The starting design is an antibody Fv that sits against phosphoribosylglycinamide formyltransferase from Negativicutes, or possibly one domain of it. All structures and binding effects here are computed predictions, however plausible, and none has been measured.

Target sequence: MTGEELALEIRKLLLIEGNISETQAAKLIGMSQQNFSQKLKSGTLRYSEVNKLLNALGYEITWNKTKSPNND

Starting design: VH: QVQLKESGPGLVAPSQSLSITCTVSGFSLTRYGVHWVRQPPGKGLEWLGVIWSDGDTAYNSALMSRLSINRDNSKSQVFLKLNSLQTDDTAIYYCARIDYRRFRAADYWGQGTLVTVSA VL: DIQMTQSPASLSASVGETVTITCRASENINRFLAWYQHKQGKSPQLLVYNANSLEEGVPSRFSGSGSGTQFSLKINSLQPEDFGSYYCQHSLGQPYTFGGGTKLEIK

Numbering is sequential along each chain, not by an antibody scheme. VH lies against the target's helix from Lys52 to Leu57 and the following loop through Glu60. VL covers the target's Gly18 to Leu28, and CDR-H3 reaches across to Leu28 as well.

The first trial is VH Asp56Glu + VL Phe32Leu + VL Ser91Lys + VL Gly93Pro. Asp56 forms a salt bridge with target Lys52, Phe32 rests on target Ile20 and Leu28, and Ser91 and Gly93 graze target Leu28 and Lys27 respectively. Incorporating these substitutions is predicted to reduce affinity sharply. No reliable binding mode emerges. A smaller side chain at 32 and a new charge near Leu28 could both disturb the hydrophobic contact, but neither is isolated.

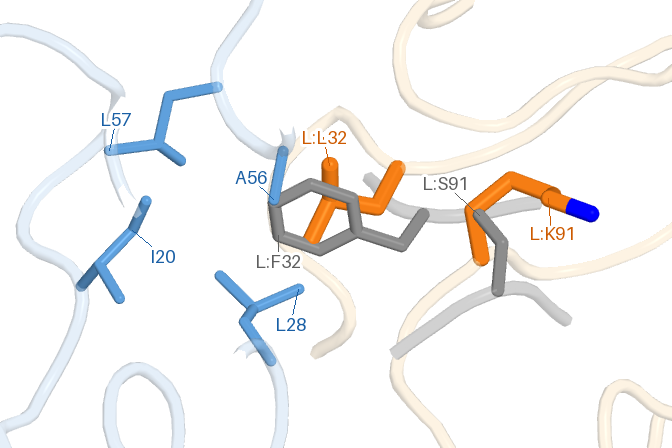
VL Phe32Leu + Ser91Lys near target Ile20 and Leu28, with old side chains in gray, new ones in orange and target residues in blue. In every panel, a dashed line is a polar contact in that particular model; only those that persist from model to model count as bonds in the text.

VL Phe32Asn alone replaces the CDR-L1 ring that covers target Ile20 and Leu28. Relative to the starting design, predicted binding deteriorates greatly. The variant has no dependable placement, probably because a small polar amide cannot bury those aliphatic side chains.

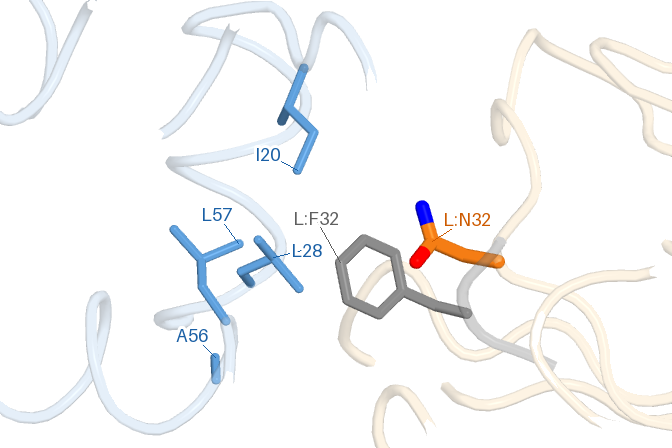
VL Phe32Asn near target Ile20, Leu28, Ala56 and Leu57.

Next is VH Arg104Ser + VL Glu27Arg + VL Ile29Val. Arg104 hydrogen-bonds to the target's Leu28 backbone and leans on its Ala56, Glu27 pairs with target Lys27, and Ile29 brushes target Gln24. In silico, this set should lower affinity substantially. The docking becomes uncertain. Serine likely falls short of the backbone, while arginine at VL 27 would face a like charge.

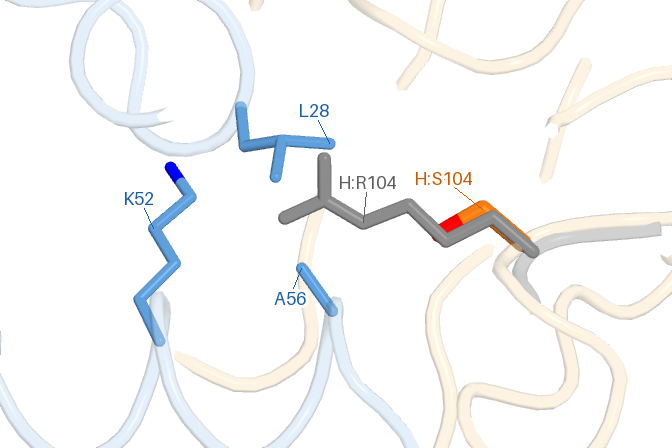
VH Arg104Ser overlaid on the earlier pose, near target Leu28 and Ala56.

VH Phe103Lys changes a CDR-H3 residue that lies against target Leu57. The substitution is a predicted gain for binding and is carried forward. Lysine keeps the Leu57 contact and adds a salt bridge to target Glu17, while VH Arg104 now also nestles against target Leu28. Lysine's hydrocarbon stem seems to stand in for the ring while its tip reaches a previously unpaired acid.

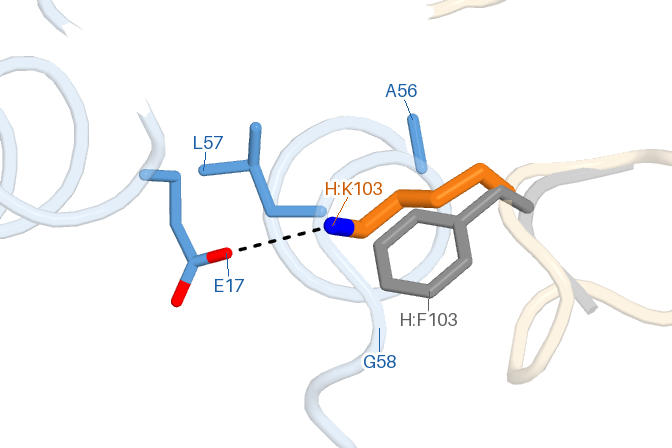
VH Phe103Lys with target Glu17 and Leu57.

VH Asp56Leu + VH Arg104Gln + VL Asn28Gln alters the residues bonded to the target's Lys52, Leu28 backbone and Gln24, respectively. Compared with the best design so far, it produces much looser modelled binding. No trustworthy complex results. Leucine cannot form a salt bridge, and glutamine lacks arginine's reach and charge, so either could contribute.

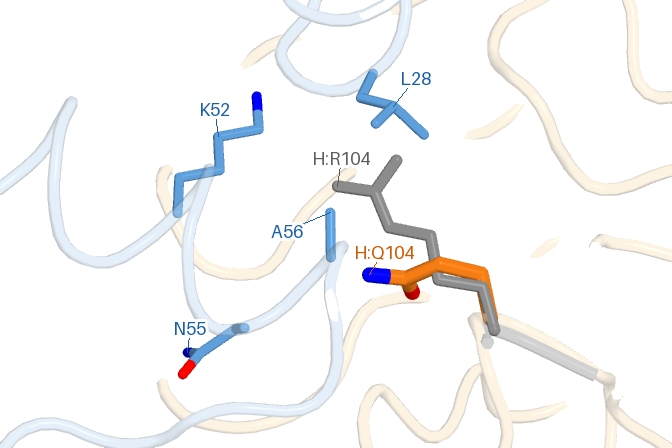
VH Arg104Gln near target Leu28, Lys52 and Ala56.

The next trial is VH Tyr100Phe + VH Arg101Lys + VL Asn30Gly + VL Phe32Asp. Tyr100 lies along target Asn55 and Gly58 and hydrogen-bonds to target Glu60, while Arg101 skims Gly58. Asn30 bonds to the target's Gly18 backbone, and Phe32 covers its Ile20 and Leu28. Once this variant is adopted, the binder is expected to hold the target far more loosely. Its position is unresolved. Aspartate on the hydrophobic patch is a likely cause, given Phe32Asn, though hydrogen-bonding groups also disappear.

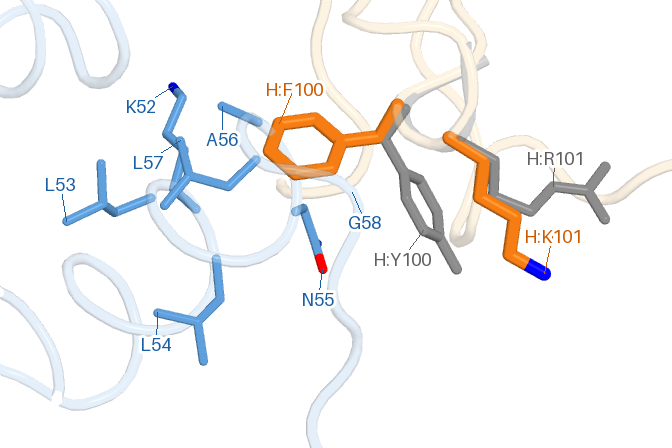
VH Tyr100Phe + Arg101Lys overlaid on the earlier pose, near target Asn55 and Gly58.

In the best design so far, VH Asp54 and Asp56 both pair with target Lys52, and VH Lys103 meets target Glu17 and Leu57. Incorporating VH Asp54Gly + Asp56Glu + Lys103Asp is predicted to reduce affinity steeply. The binder shifts: Gly54 and Asp103 make no lasting contact, and Glu56 only grazes Lys52. VL Asn30 gains a bond to the target's Asn19 backbone, but VH Tyr100 and Arg104 lose packing. The broken salt bridges and an acid placed near Glu17 probably share responsibility.

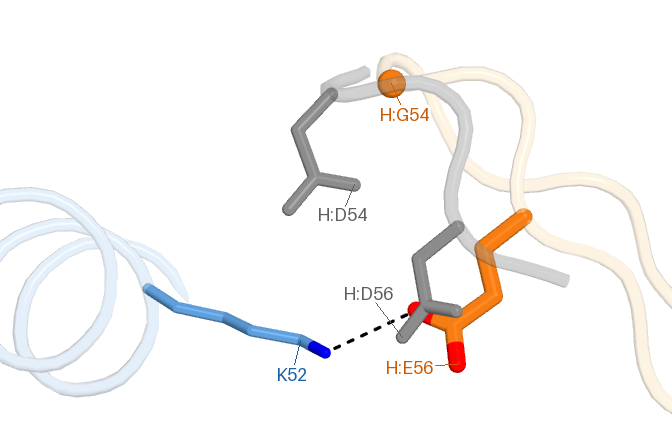
VH Asp54Gly + Asp56Glu beside target Lys52.

VH Asp56Ala + VH Arg104Glu + VL Glu27Ile + VL Ser91Gly removes the partners of target Lys52 and Lys27 and changes residues beside target Leu28. Relative to the best design so far, computed binding deteriorates severely. The model finds no convincing fit. None of the new side chains can supply the old salt bridges or Arg104's backbone hydrogen bond, which may explain it.

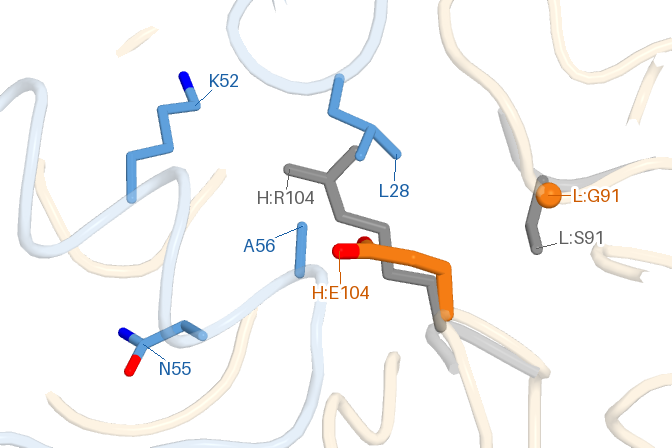
VH Arg104Glu + VL Ser91Gly overlaid on the earlier pose, near target Leu28 and Ala56.

Then comes VH Ile98Leu + VH Tyr100Arg + VH Lys103Arg + VL Pro95His. Tyr100 touches target Asn55, Gly58 and Glu60, Lys103 touches target Glu17 and Leu57, and the other two have no stable contact. In silico, the combination should raise affinity, and all four substitutions are kept. Arg100 lies along target Asn55, Gly58 and Tyr59, hydrogen-bonds to Asn55 and forms a salt bridge with Glu60. Arg103 leaves Leu57 but engages both the side chain and backbone of Glu17. VL Gln94 settles against target Gly30, while Leu98 and His95 stay clear. Arginine's charged, hydrogen-bonding tip plausibly suits these acidic sites, though no substitution can be credited alone.

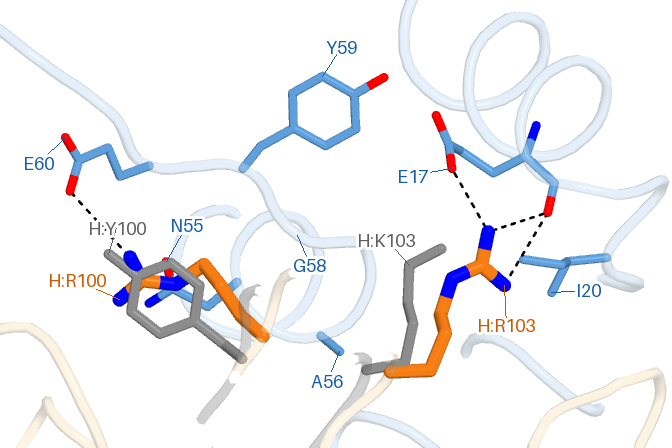
VH Tyr100Arg + Lys103Arg with target Glu17, Asn55, Gly58, Tyr59 and Glu60.

VH Arg100Glu + VH Arg104Leu + VL Gln94Met changes the residues meeting target Asn55 and Glu60, Leu28 and Ala56, and Gly30, respectively. The set is a large predicted loss for binding. No credible arrangement is found. Glutamate would likely repel Glu60, and leucine's side chain cannot hydrogen-bond to the Leu28 backbone.

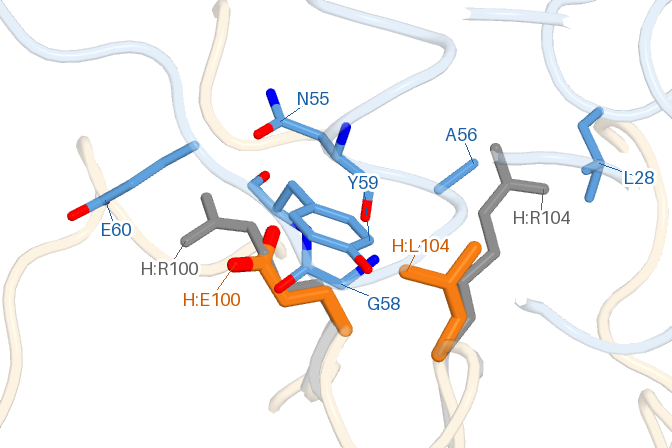
VH Arg100Glu + Arg104Leu overlaid on the earlier pose, near target Leu28, Asn55 and Glu60.

VH Arg31Thr replaces a CDR-H1 residue that forms a salt bridge with target Glu60. Compared with the best design so far, it produces roughly equivalent modelled binding and is not carried forward. Threonine makes no persistent contact. The bridge may be dispensable because VH Arg100 also pairs with Glu60.

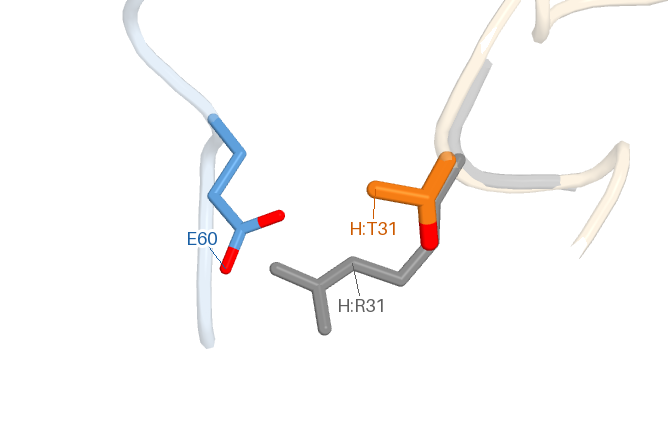
VH Arg31Thr beside target Glu60.

VL Asn30Glu + Phe32Tyr + Ser91Gly + Gly93Thr follows. Asn30 bonds to the target's Gly18 backbone and Gln24, Phe32 covers target Ile20 and Leu28, and Ser91 and Gly93 lightly touch Leu28, the latter also target Lys27. With this variant adopted, the binder is expected to bind far more loosely. Its orientation is uncertain. Glutamate cannot donate hydrogen bonds as asparagine does, and tyrosine's hydroxyl may fit the nonpolar patch poorly, but the causes cannot be separated.

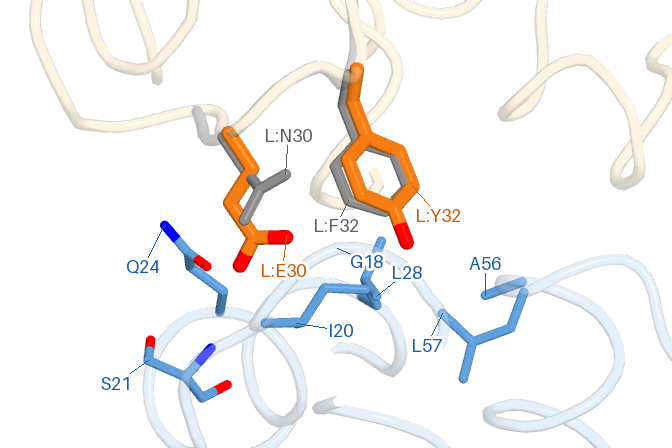
VL Asn30Glu + Phe32Tyr overlaid on the earlier pose, near target Gly18, Ile20, Gln24 and Leu28.

VH Arg100Gly removes the side chain spanning target Asn55, Gly58, Tyr59 and Glu60. Incorporating it is predicted to reduce affinity greatly. Glycine only brushes target Ala56. VH Arg101 and Arg102 pick up Asn55 and Gly58, but VH Arg103 loses target Glu17 and VH Arg104 loses its bond to target Leu28. Position 100 therefore appears to hold the rest of CDR-H3 in register.

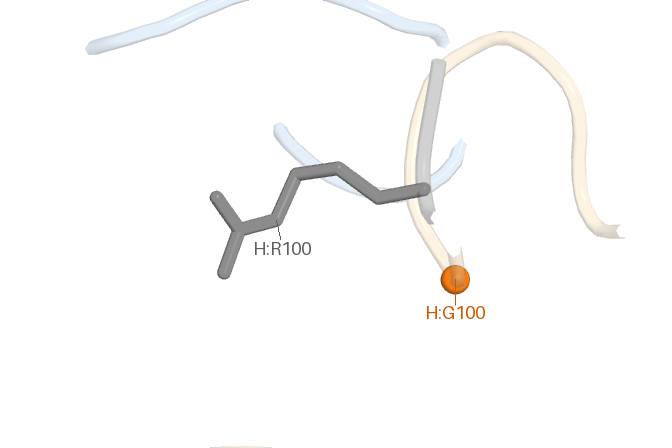
VH Arg100Gly, with the old binder overlaid on the new pose and no target residue close enough to draw.

VH Ala106Gly + VL Asn52Ala + VL Tyr96Leu changes residues with no lasting target contact. Relative to the best design so far, predicted binding improves, and all three are carried forward. The new residues also stay off the target, and VH Arg104 stops leaning on target Ala56. The contacts do not explain the gain, which may come from an indirect change in loop shape.

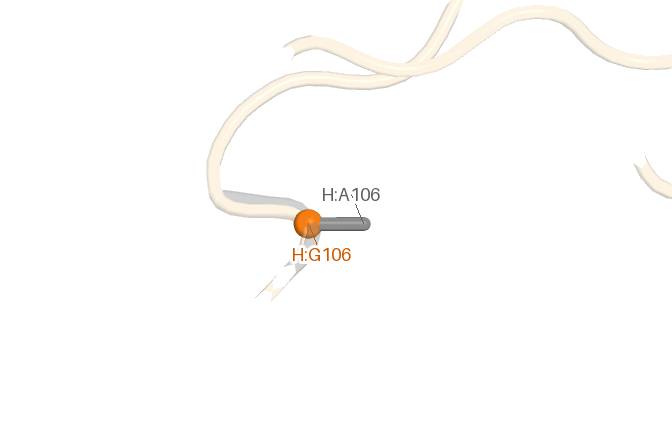
VH Ala106Gly, with no target residue close enough to draw.

VH Arg104Val alone replaces the residue bonded to the target's Leu28 backbone. In silico, it should lower affinity drastically. Valine makes no stable contact, and VH Arg100 loses its hydrogen bond to target Asn55 and its packing against target Gly58 and Tyr59. VL Arg31 newly engages target Glu17 without making up the difference. Arginine's long, charged hydrogen-bond donor seems to anchor the loop, consistent with the earlier combinations carrying serine, glutamine, glutamate or leucine here.

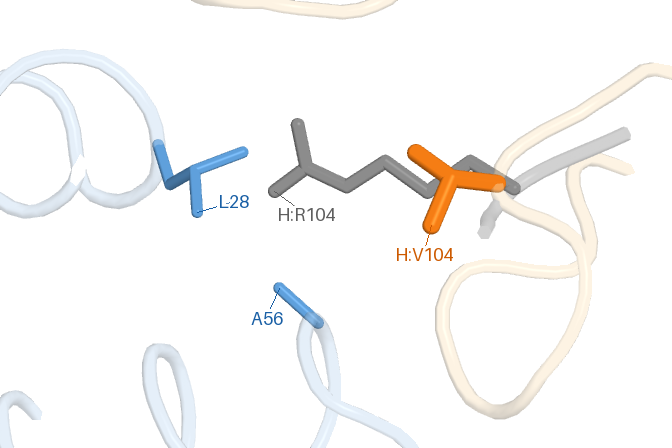
VH Arg104Val near target Leu28 and Ala56.

In VH Arg103Ser + VL Ser91Leu + VL Gly93Arg, the old arginine grips target Glu17, while the VL residues skirt target Leu28 and, for Gly93, Lys27. This set is a major predicted loss for binding. No well-defined complex forms. Serine gives up the salt bridge, and the larger VL side chains may crowd the target's helix.

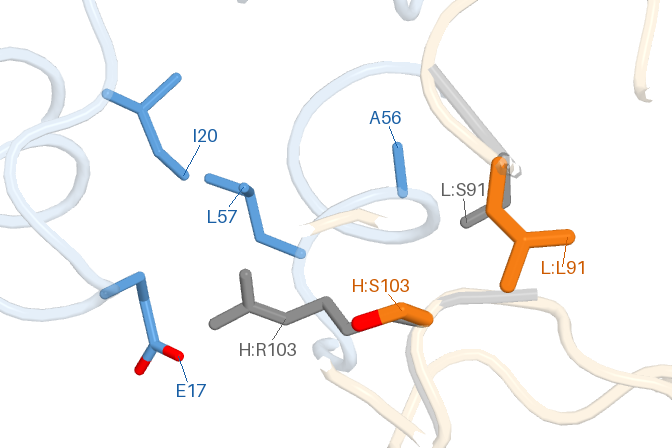
VH Arg103Ser + VL Ser91Leu overlaid on the earlier pose, near target Glu17, Ile20 and Leu57.

VH Ser53Trp enlarges a CDR-H2 residue that just reaches target Asn55. Compared with the best design so far, it produces about the same computed binding and is not kept. Tryptophan lies against target Asn51 and Asn55, and VL Asn28 gains a backbone hydrogen bond to target Gln24, but VH Arg100 loses target Tyr59. These changes may cancel, and a ring against polar residues probably adds little.

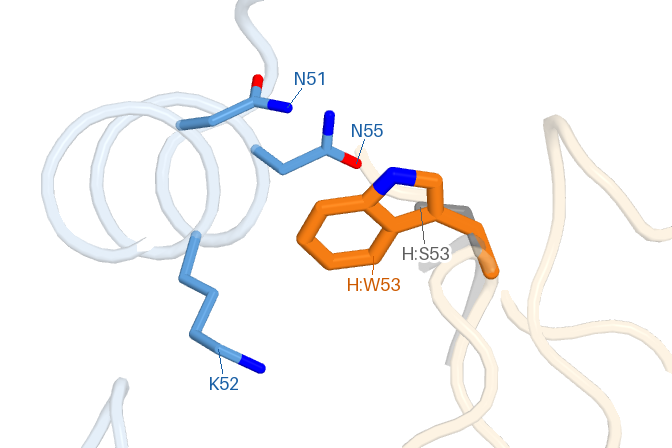
VH Ser53Trp with target Asn51, Lys52 and Asn55.

The best design overall carries VH Ile98Leu + Tyr100Arg + Phe103Arg + Ala106Gly and VL Asn52Ala + Pro95His + Tyr96Leu. It is predicted to bind far better than the start, with a confidently modelled interface.

Final design: VH: QVQLKESGPGLVAPSQSLSITCTVSGFSLTRYGVHWVRQPPGKGLEWLGVIWSDGDTAYNSALMSRLSINRDNSKSQVFLKLNSLQTDDTAIYYCARLDRRRRRAGDYWGQGTLVTVSA VL: DIQMTQSPASLSASVGETVTITCRASENINRFLAWYQHKQGKSPQLLVYNAASLEEGVPSRFSGSGSGTQFSLKINSLQPEDFGSYYCQHSLGQHLTFGGGTKLEIK

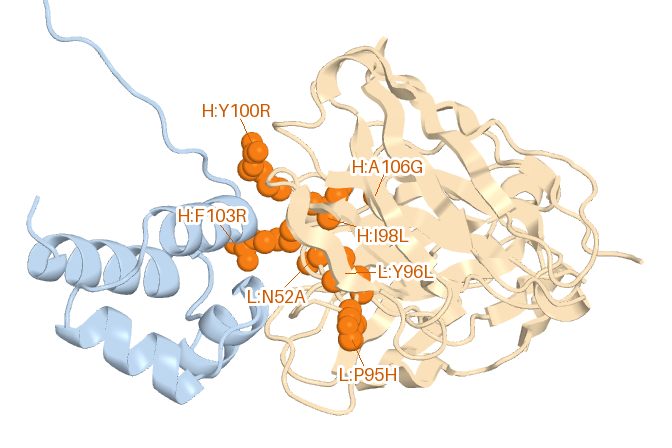
The final complex, with the target in pale blue, the binder in pale orange and side chains that differ from the start as orange spheres.

Against this target, the predictions favor long, positively charged side chains in CDR-H3: arginine at VH 100 for target Asn55 through Glu60, lysine or arginine at VH 103 for target Glu17, and arginine at VH 104 for the target's Leu28 backbone. They also favor phenylalanine at VL 32 over target Ile20 and Leu28. Single substitutions support each of these positions.

With less certainty, they favor keeping VH Asp54 and Asp56 opposite target Lys52, VL Glu27 opposite target Lys27, and VL Asn28 and Asn30 near target Gln24, since these change only in combinations. VL Leu92 also lies against the target's Gln24, Lys27 and Leu28, but is never varied. VH 31 and 53 tolerate the replacements tried. The things to avoid are shortening the CDR-H3 arginines at 100 and 104, putting a small polar residue on the hydrophobic patch and, probably, setting like charges opposite each other or adding bulk at VL 91 and 93.